The target is a YraN family protein from an unclassified Bifidobacterium: MNTQISAAQQRQTTTCFGGSTNTDDNTVLNDTDLNSTASEGLLAELEEELAMPDLSAKQLGKIGEQYAAAWLAQLGWHVLARNWSTRFGELDIIMMTPEHIVVFVEVKTRRTQRYGSPQEAITPHKQANLHHAGALWLAGPGKSIRRTGIRFDAMSILLEGNRPRVQHIPGAF

The starting design is an 81-residue minibinder: MNYYEIVKDMDREELKKLLDKLKEEFKGYKVDPEIRRFIEKEFKEVEKKLEENPDGGEDLDDLRMAMVDLMIYFELFFRPQ

Co-folded model of the target and the binder:
């Protein structure tokens, strides 16, 4: 009866991006998600954070995931969830496109370009686990979200140089 | 994959046949008990929606969306490439 699917629900974290408010403390609901000007300011702030010299790998990864979500939100995508955990693994970012495709995005933030494309970091075993985690999310928190399809994307954020360089590979895995 | 394009014009009987085909395909898989229970629960959801539309005279959209989800789950669990 319980509920290994229930365990996935117990570990979910729900995070909403687009955090600027345009009015009173508790009245900003839908306009914040659509405000492209707020997205531009957030990207600049995150770029400053990513440029800090003494970030640990964990801090770098966390800020990188925030940057990736903000970068995609600037394209009109909506954040549905971040850092959602299951026994199969953690889904970094879950987004919806304007076309109602639910996209699961794996993010890697790096300081050098010495390694290959972002999709090379996703082994067949990890890919299968992320697919299973995606299914659990779709059947749990995402059940009420009408969608026409799904996709798994890879995204890298390279910090070599003056600004982060984004590589986004749709359907990478 | 846009599974909605596959089902958007199916009537109730076509959707029932598709469900039956997926149930037959499922019998051929060796599955982890947790995944088996999950998929069987989703089969019952589609069957419930079929019973809610016995004559096909009502909007079939909910049934089609449930079928889309079932097809997505088959892709994610059984067709990894």
């Amino acid at each position: 009866m319980n509920t290994q699917i229930s365990a996935a629900q117990q570990r979910q974290t729900t995070t909403c991006f687009g955090g600027s408010t345009n009015t009173d403390d508790n009245t900003v609901l839908n306009d914040t998600d659509l405000n492209s000007t707020a997205s531009e300011g957030l990207l600049a702030e995150l770029e400053e954070e990513l440029a800090m010299p003494d970030l640990s790998a964990k801090q770098l990864g966390k800020i990188g995931e925030q940057y990736a979500a903000a970068w995609l939100a600037q394209l009109g995508w909506h954040v549905l969830a971040r850092n959602w955990s299951t026994r199969f693994g953690e889904l970094d970012i879950i987004m919806m496109t304007p076309e109602h495709i639910v996209v699961f995005v794996e993010v890697k933030t790096r300081r050098t370009q010495r390694y290959g494309s972002p999709q090379e970091a996703i082994t067949p075993h990890k890919q299968a686990n992320l697919h299973h985690a995606g299914a659990l999310w779709l059947a749990g928190p995402g059940k009420s979200i009408r969608r026409t399809g799904i996709r798994f994307d890879a995204m890298s954020i390279l910090l070599e140089g003056n600004r982060p360089r984004v590589q986004h590979i749709p359907g990478a895995f | 994959m846009n599974y909605y394009e596959i089902v958007k014009d199916m009537d109730r009987e076509e959707l029932k046949k598709l469900l039956d085909k997926l149930k037959e395909e499922f019998k051929g898989y060796k599955v982890d008990p947790e995944i088996r229970r999950f998929i069987e629960k989703e089969f019952k959801e589609v069957e419930k929606k079929l019973e809610e539309n016995p004559d096909g005279g009502e909007d079939l959209d909910d049934l089609r969306m449930a079928m889309v989800d079932l097809m997505i789950y088959f892709e994610l669990f059984f067709r990894p490439q």

The site on the target has a helical face, where Ala135, Leu136, Leu138 and Ala139 form a nonpolar patch between His132 and Lys143. Beside it, a loop carrying Arg146, Arg147 and Thr148 leads into a strand at Gly149 and Ile150, while another loop supplies Arg87 and Phe88. The starting binder meets this surface with its third and fourth helices. All the structures here, and the effect of every change, are computed predictions rather than measurements.

We begin with D69I and I72T in the binder's fourth helix. Asp69 forms a salt bridge with the target's Arg147, and Ile72 rests against the target's Gly149 and Ile150. Is predicted binding preserved in this design?

Result: No, it is greatly reduced, and no reliable bound arrangement emerges. Losing a charge pair and shrinking a nonpolar contact could both contribute. The starting design remains the best design so far.

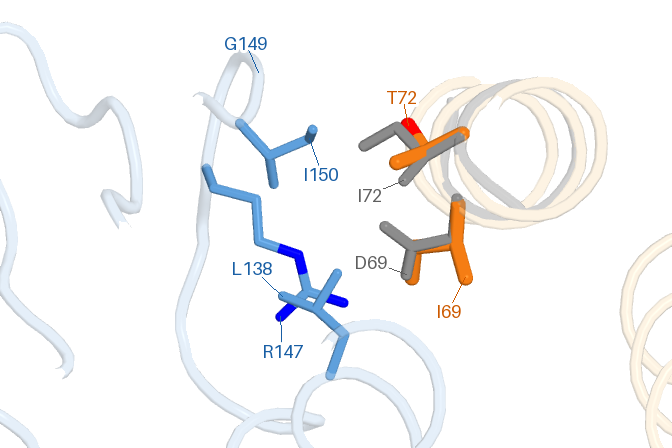
D69I and I72T are laid onto the earlier pose, with old side chains in gray, new ones in orange, and the target's Leu138, Arg147, Gly149 and Ile150 in blue. Dashes in these pictures mark polar contacts in a single prediction; the text counts only contacts that most of the models share.

Binder Glu42, in the third helix, only grazes the target's Ala139 and Lys143, while Asp69 pairs with target Arg147. What verdict would you give E42R with D69E?

Result: Unfavourable; predicted binding falls sharply, and the binder cannot be placed with confidence. Arginine may be repelled by Lys143, though the longer acid at position 69 could also matter.

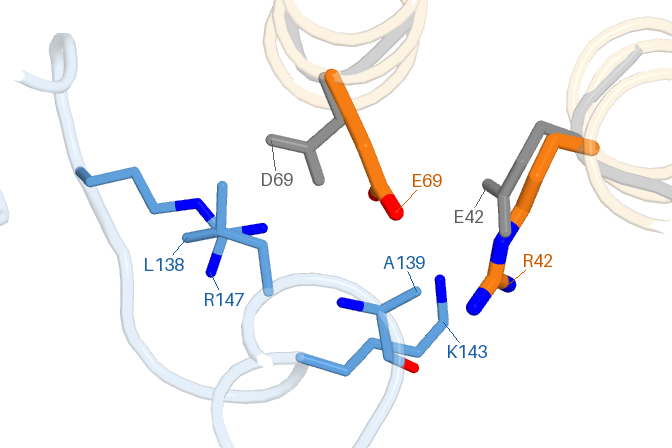
E42R and D69E are overlaid on the earlier pose beside the target's Leu138, Ala139, Lys143 and Arg147.

Binder Glu34 forms a salt bridge with the target's Arg87, as Asp69 does with Arg147. What is the expected affinity change for E34Y with D69T?

Result: A large decrease, with no convincing complex. Two acids that pair with arginines disappear together, a plausible cause, but we cannot divide the cost between them.

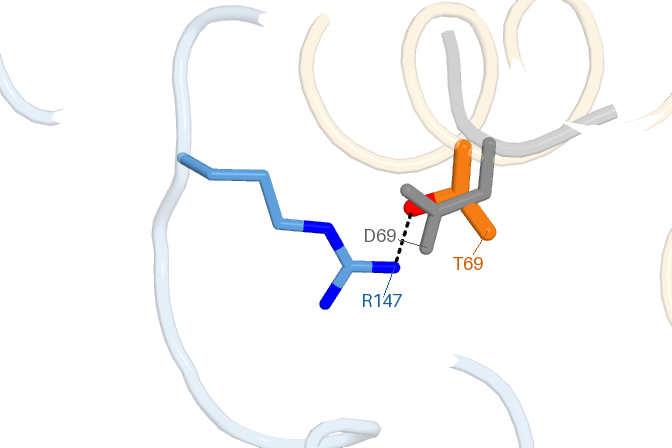
D69T is shown with the target's Arg147.

Now take I35F, Y73L and F77I. Ile35, in the binder's third helix, brushes the target's His132. In the fourth helix, Tyr73 covers target Ala135, Leu138 and Ala139, and Phe77 lies against target His132 and Ala135. Is this set beneficial, detrimental or neutral?

Result: Beneficial for predicted binding. Phe35 reaches the target's Phe88, His132 and Leu136, while Leu73 keeps only Ala135 and Ile77 just skims His132. Binder Phe38 also gains contact with target Leu136, and binder Val68 with Thr148. Moving aromatic bulk from the fourth helix to the third may seat the binder better, though no single change can take the credit. All three are carried forward.

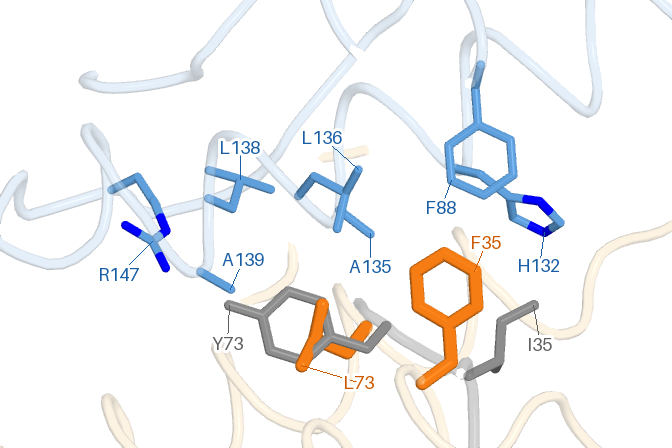
I35F and Y73L appear among the target's Phe88, His132, Ala135, Leu136, Leu138, Ala139 and Arg147.

On this new background, E34Y alone replaces the binder glutamate that pairs with the target's Arg87. Is binding predicted to be preserved?

Result: No, it is reduced. Tyr34 lies against target Leu136, but that contact apparently does not repay the lost salt bridge. Glu34 stays.

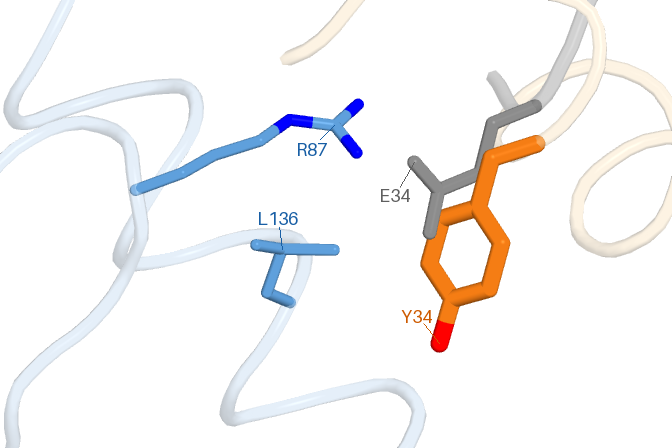
E34Y is shown with the target's Arg87 and Leu136.

In the best design so far, Met65 of the fourth helix makes only glancing contact with the target's Arg146 and Arg147. What verdict would you give M65Y?

Result: Favourable; predicted binding goes up. Tyr65 packs against both arginines, and binder Asp62 gains a salt bridge with Arg146. Binder Lys41 also no longer sits close to the like charge of target Lys143. An aromatic ring offers a broad surface for arginine's long chain and flat charged end, which probably explains the gain. Tyr65 is kept.

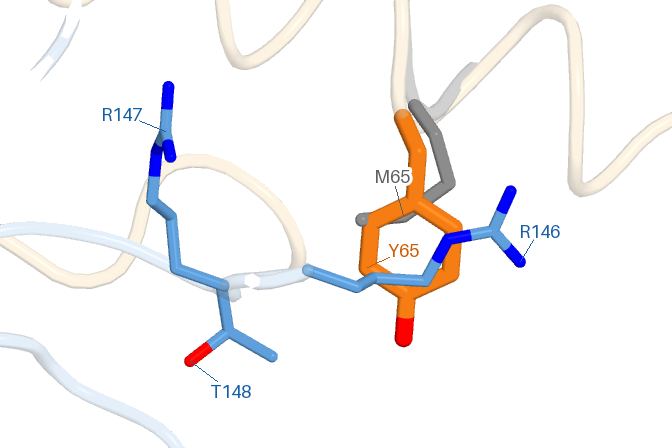
M65Y is shown beside the target's Arg146, Arg147 and Thr148.

Binder Ile72 now touches the target's Arg147, Gly149 and Ile150, and binder Leu76 touches His131, Ala135 and Phe152. What is the expected affinity change for I72D with L76A?

Result: An increase. Asp72 keeps the same neighbours and adds a salt bridge to Arg147 and a hydrogen bond to the backbone of Ile150. Ala76 touches only Ala135, and binder Asn2 gains contact with target Ile101. An acid can replace a nonpolar group when polar partners compensate for the water it sheds, as seems likely here, although the smaller residue at 76 may help too. Both changes join the best design so far.

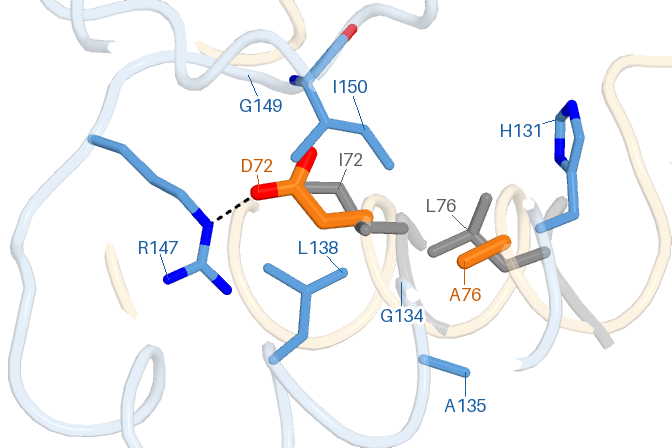
I72D and L76A appear with the target's His131, Gly134, Ala135, Leu138, Arg147, Gly149 and Ile150.

Binder Leu73 sits against Ala135 on the target's helix. Which label would you choose for L73W: beneficial, detrimental or neutral?

Result: Strongly detrimental in the prediction, which yields no dependable pose. Tryptophan is probably too bulky this close to the helix. The starting design accommodates tyrosine here, but with different neighbours. Leu73 stays.

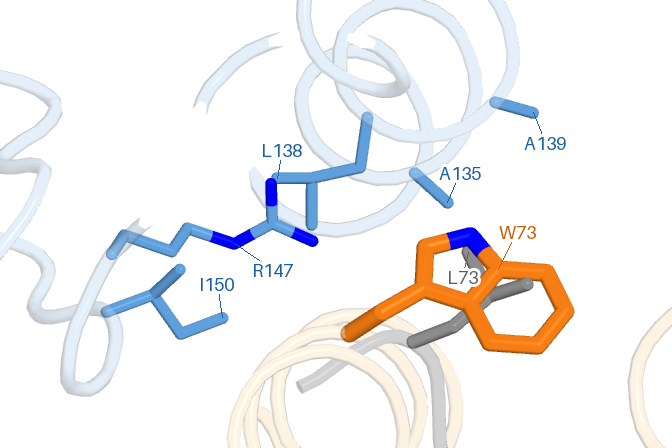
L73W is laid onto the earlier pose near the target's Ala135, Leu138, Ala139, Arg147 and Ile150.

Leu18, in the binder's second helix, has no consistent contact with the target. Is predicted binding preserved with L18I?

Result: Yes, essentially preserved. Ile18 also stays off the interface, so a similar nonpolar side chain presumably alters little. The change is not carried forward.

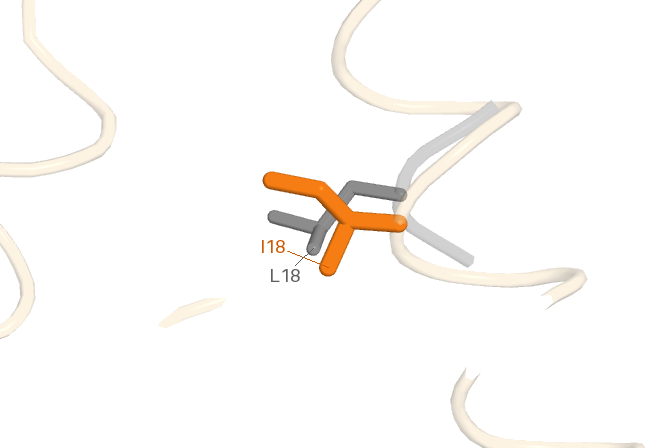
L18I is shown with no target residue near enough to draw.

Binder Phe38 lies on the target's Leu136 and Ala139, and binder Ala76 on Ala135. What verdict would you give F38Y with A76Q?

Result: Unfavourable; computed binding drops steeply, and the binder's placement becomes uncertain. Both changes bring extra size and a polar group to a nonpolar face, so either might be responsible. Neither is kept.

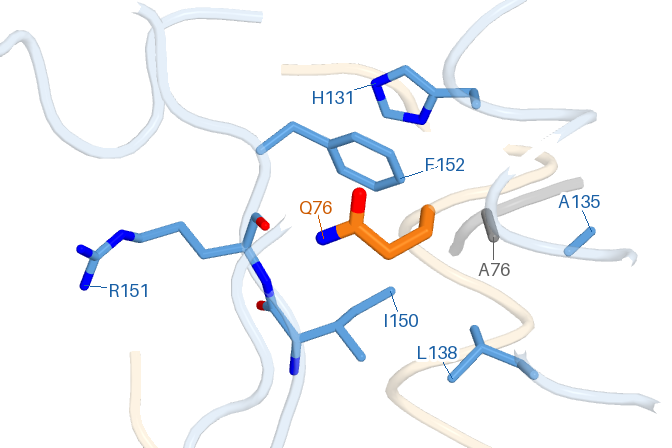
A76Q is overlaid on the earlier pose with the target's His131, Ala135, Leu138, Ile150, Arg151 and Phe152.

In the best design so far, Glu42 forms a salt bridge with the target's Lys143, and Leu73 contacts target Ala135. What is the expected affinity change for E42V with L73F?

Result: A large decrease, without a trustworthy complex. A ring at 73 may crowd the helix, as suspected for tryptophan, but removing the acid opposite Lys143 is also a reasonable explanation.

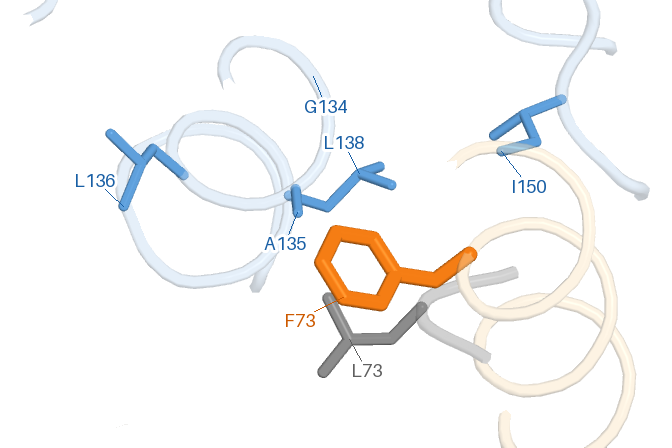
L73F is placed on the earlier pose beside the target's Gly134, Ala135, Leu136, Leu138 and Ile150.

The backbone of binder Met1 hydrogen bonds to that of the target's Ile150, while Phe38 covers target Leu136 and Ala139. Is M1H with F38V beneficial, detrimental or neutral?

Result: Neutral for predicted binding. His1 keeps the hydrogen bond, which uses no side-chain atoms, and Val38 retains only Ala139. Binder Ile77 loses a contact with target Ala135, while binder Arg79 gains target Gln127 and Ala128. These shifts may cancel out, and the best design so far is unchanged.

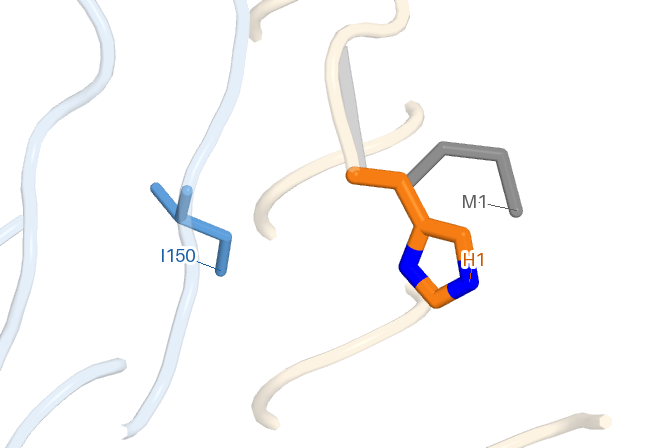
M1H is shown with the target's Ile150.

Consider Y3N, K41D and R79G together. Binder Tyr3 bonds backbone to backbone with the target's Thr148, Lys41 is again near the like charge of target Lys143, and Arg79 grazes target His131. Is predicted binding preserved?

Result: Yes, essentially preserved. Asn3 keeps the backbone bond, while Asp41 and Gly79 make no lasting contact. Binder Asn2 gains contact with Thr148, but target Ile150 loses its hydrogen bond with Asp72 and its packing with binder Glu75. Relieving the apparent repulsion brings no net gain in this combination, and the changes are set aside.

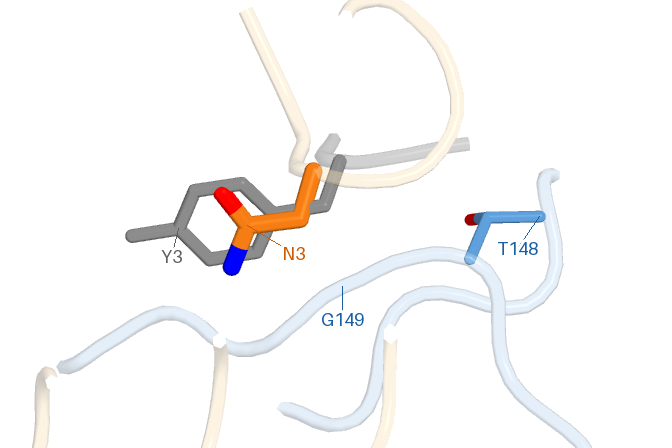
Y3N appears beside the target's Thr148 and Gly149.

Binder Asn2 rests on the target's Ile101, and binder Glu42 pairs with Lys143. What verdict would you give N2S with E42Q?

Result: Unfavourable; predicted binding goes far down. Ser2 contacts target Thr148 instead, and Gln42 only brushes Ala139 and Lys143. Binder Met1, Tyr3 and Tyr4 lose their backbone bonds to Ile150 and Thr148. New salt bridges, from binder Asp32 to Arg87 and binder Glu45 to Lys143, do not compensate, nor does contact between Ala76 and target Phe152. The lost backbone pairing and Glu42 bridge are likely causes, but the two changes cannot be separated.

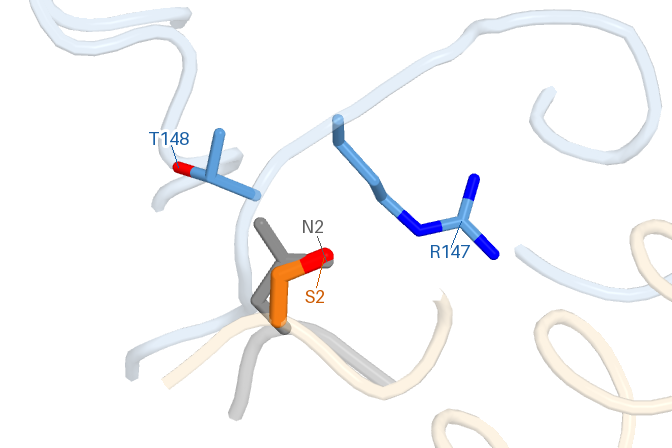
N2S is shown near the target's Arg147 and Thr148, with the old binder laid onto the new pose.

Now Y3N comes alone, at the binder position whose backbone bonds to the target's Thr148. What is the expected affinity change?

Result: None to speak of. Asn3 maintains that bond, suggesting that the tyrosine ring is dispensable. Once again binder Asn2 gains Thr148, while the Asp72 hydrogen bond and Glu75 contact with target Ile150 disappear, so neither seems essential. Tyr3 stays.

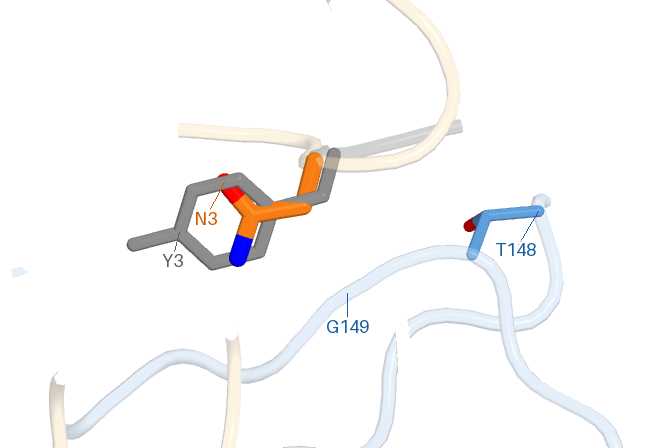
Y3N is shown with the target's Thr148 and Gly149.

Binder Asp69 pairs with the target's Arg147, and Ile77 rests on target Ala135. Would you label D69E with I77V beneficial, detrimental or neutral?

Result: Neutral in the prediction, and not carried forward. Glu69 switches to target Lys143, which also gains a bridge from binder Glu45, and Val77 only skims His132 and Ala135. Perhaps the switch is tolerated because Asp72 now also serves Arg147. This casts suspicion on E42R in the earlier pairing with D69E, although the background differs.

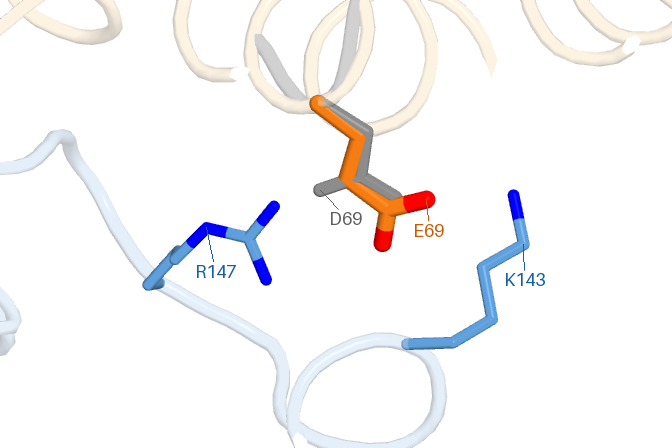
D69E appears with the target's Lys143 and Arg147.

M1L, D72Y and E75M all involve neighbours of the target's Ile150. Binder Met1 and Asp72 hydrogen bond to its backbone, and Glu75 leans against it. Asp72 also touches target Gly149 and pairs with Arg147. Is predicted binding preserved?

Result: No, it is greatly reduced, and no well-defined complex forms. A large ring in place of the small acid at 72 is a plausible cause, though the other changes may contribute.

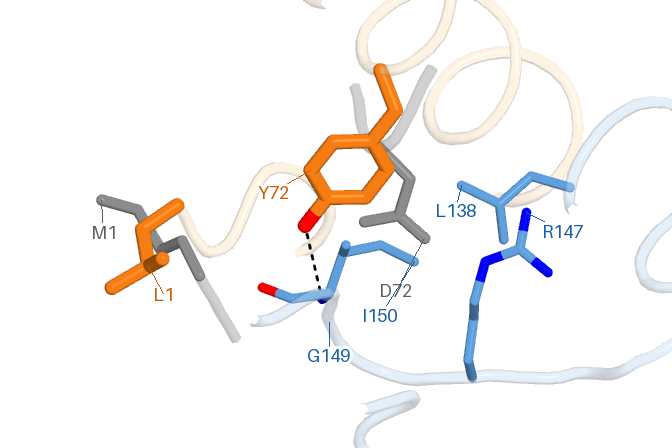
D72Y and M1L are shown with the target's Leu138, Arg147, Gly149 and Ile150.

M1A, D72Q and E75L replace the same binder residues around the target's Ile150 and Arg147. What verdict would you give them?

Result: Unfavourable; modelled binding falls a long way, again without a reliable pose. Glutamine can hydrogen bond, but it is longer than aspartate and uncharged. Both designs at these positions also remove the acid at 75, so the loss cannot be assigned to position 72 alone.

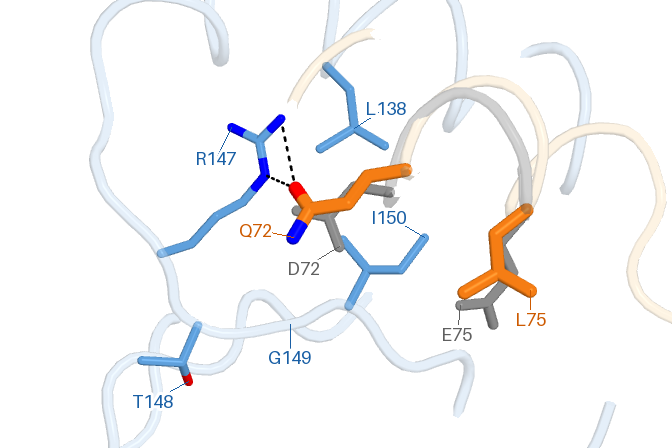
D72Q and E75L appear with the target's Leu138, Arg147, Thr148, Gly149 and Ile150.

The best design overall carries I35F, M65Y, I72D, Y73L, L76A and F77I. Its interface is confidently modelled, and it is predicted to bind far better than the start: MNYYEIVKDMDREELKKLLDKLKEEFKGYKVDPEFRRFIEKEFKEVEKKLEENPDGGEDLDDLRYAMVDLMDLFEAIFRPQ

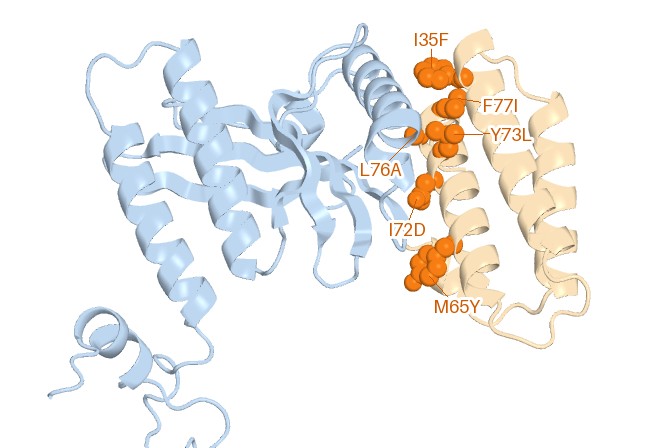
The whole final complex shows the target in pale blue and the binder in pale orange, with side chains that differ from the start as orange spheres.

So what does this target want from a binder? The predictions favor acids facing its positive charges: binder Glu34 at Arg87, Glu42 at Lys143, Asp62 at Arg146, and Asp69 and Asp72 at Arg147. They favor aromatic rings at binder position 65, against the loop arginines, and at 35, against the target's Phe88, His132 and Leu136. Of these, only Glu34 and Tyr65 are supported by single changes.

Around the target's Ala135, the predictions favor small or aliphatic side chains, namely binder Leu73, Ala76 and Ile77, with a nonpolar residue at 38 over Ala139. The binder's N terminus pairs with the backbone of target Thr148 and Ile150, and tolerates histidine at 1 or asparagine at 3. The predictions argue against tryptophan at 73 and, less directly, against larger polar groups on the nonpolar patch, removal of the paired acids, and changes that undo the N-terminal backbone pairing.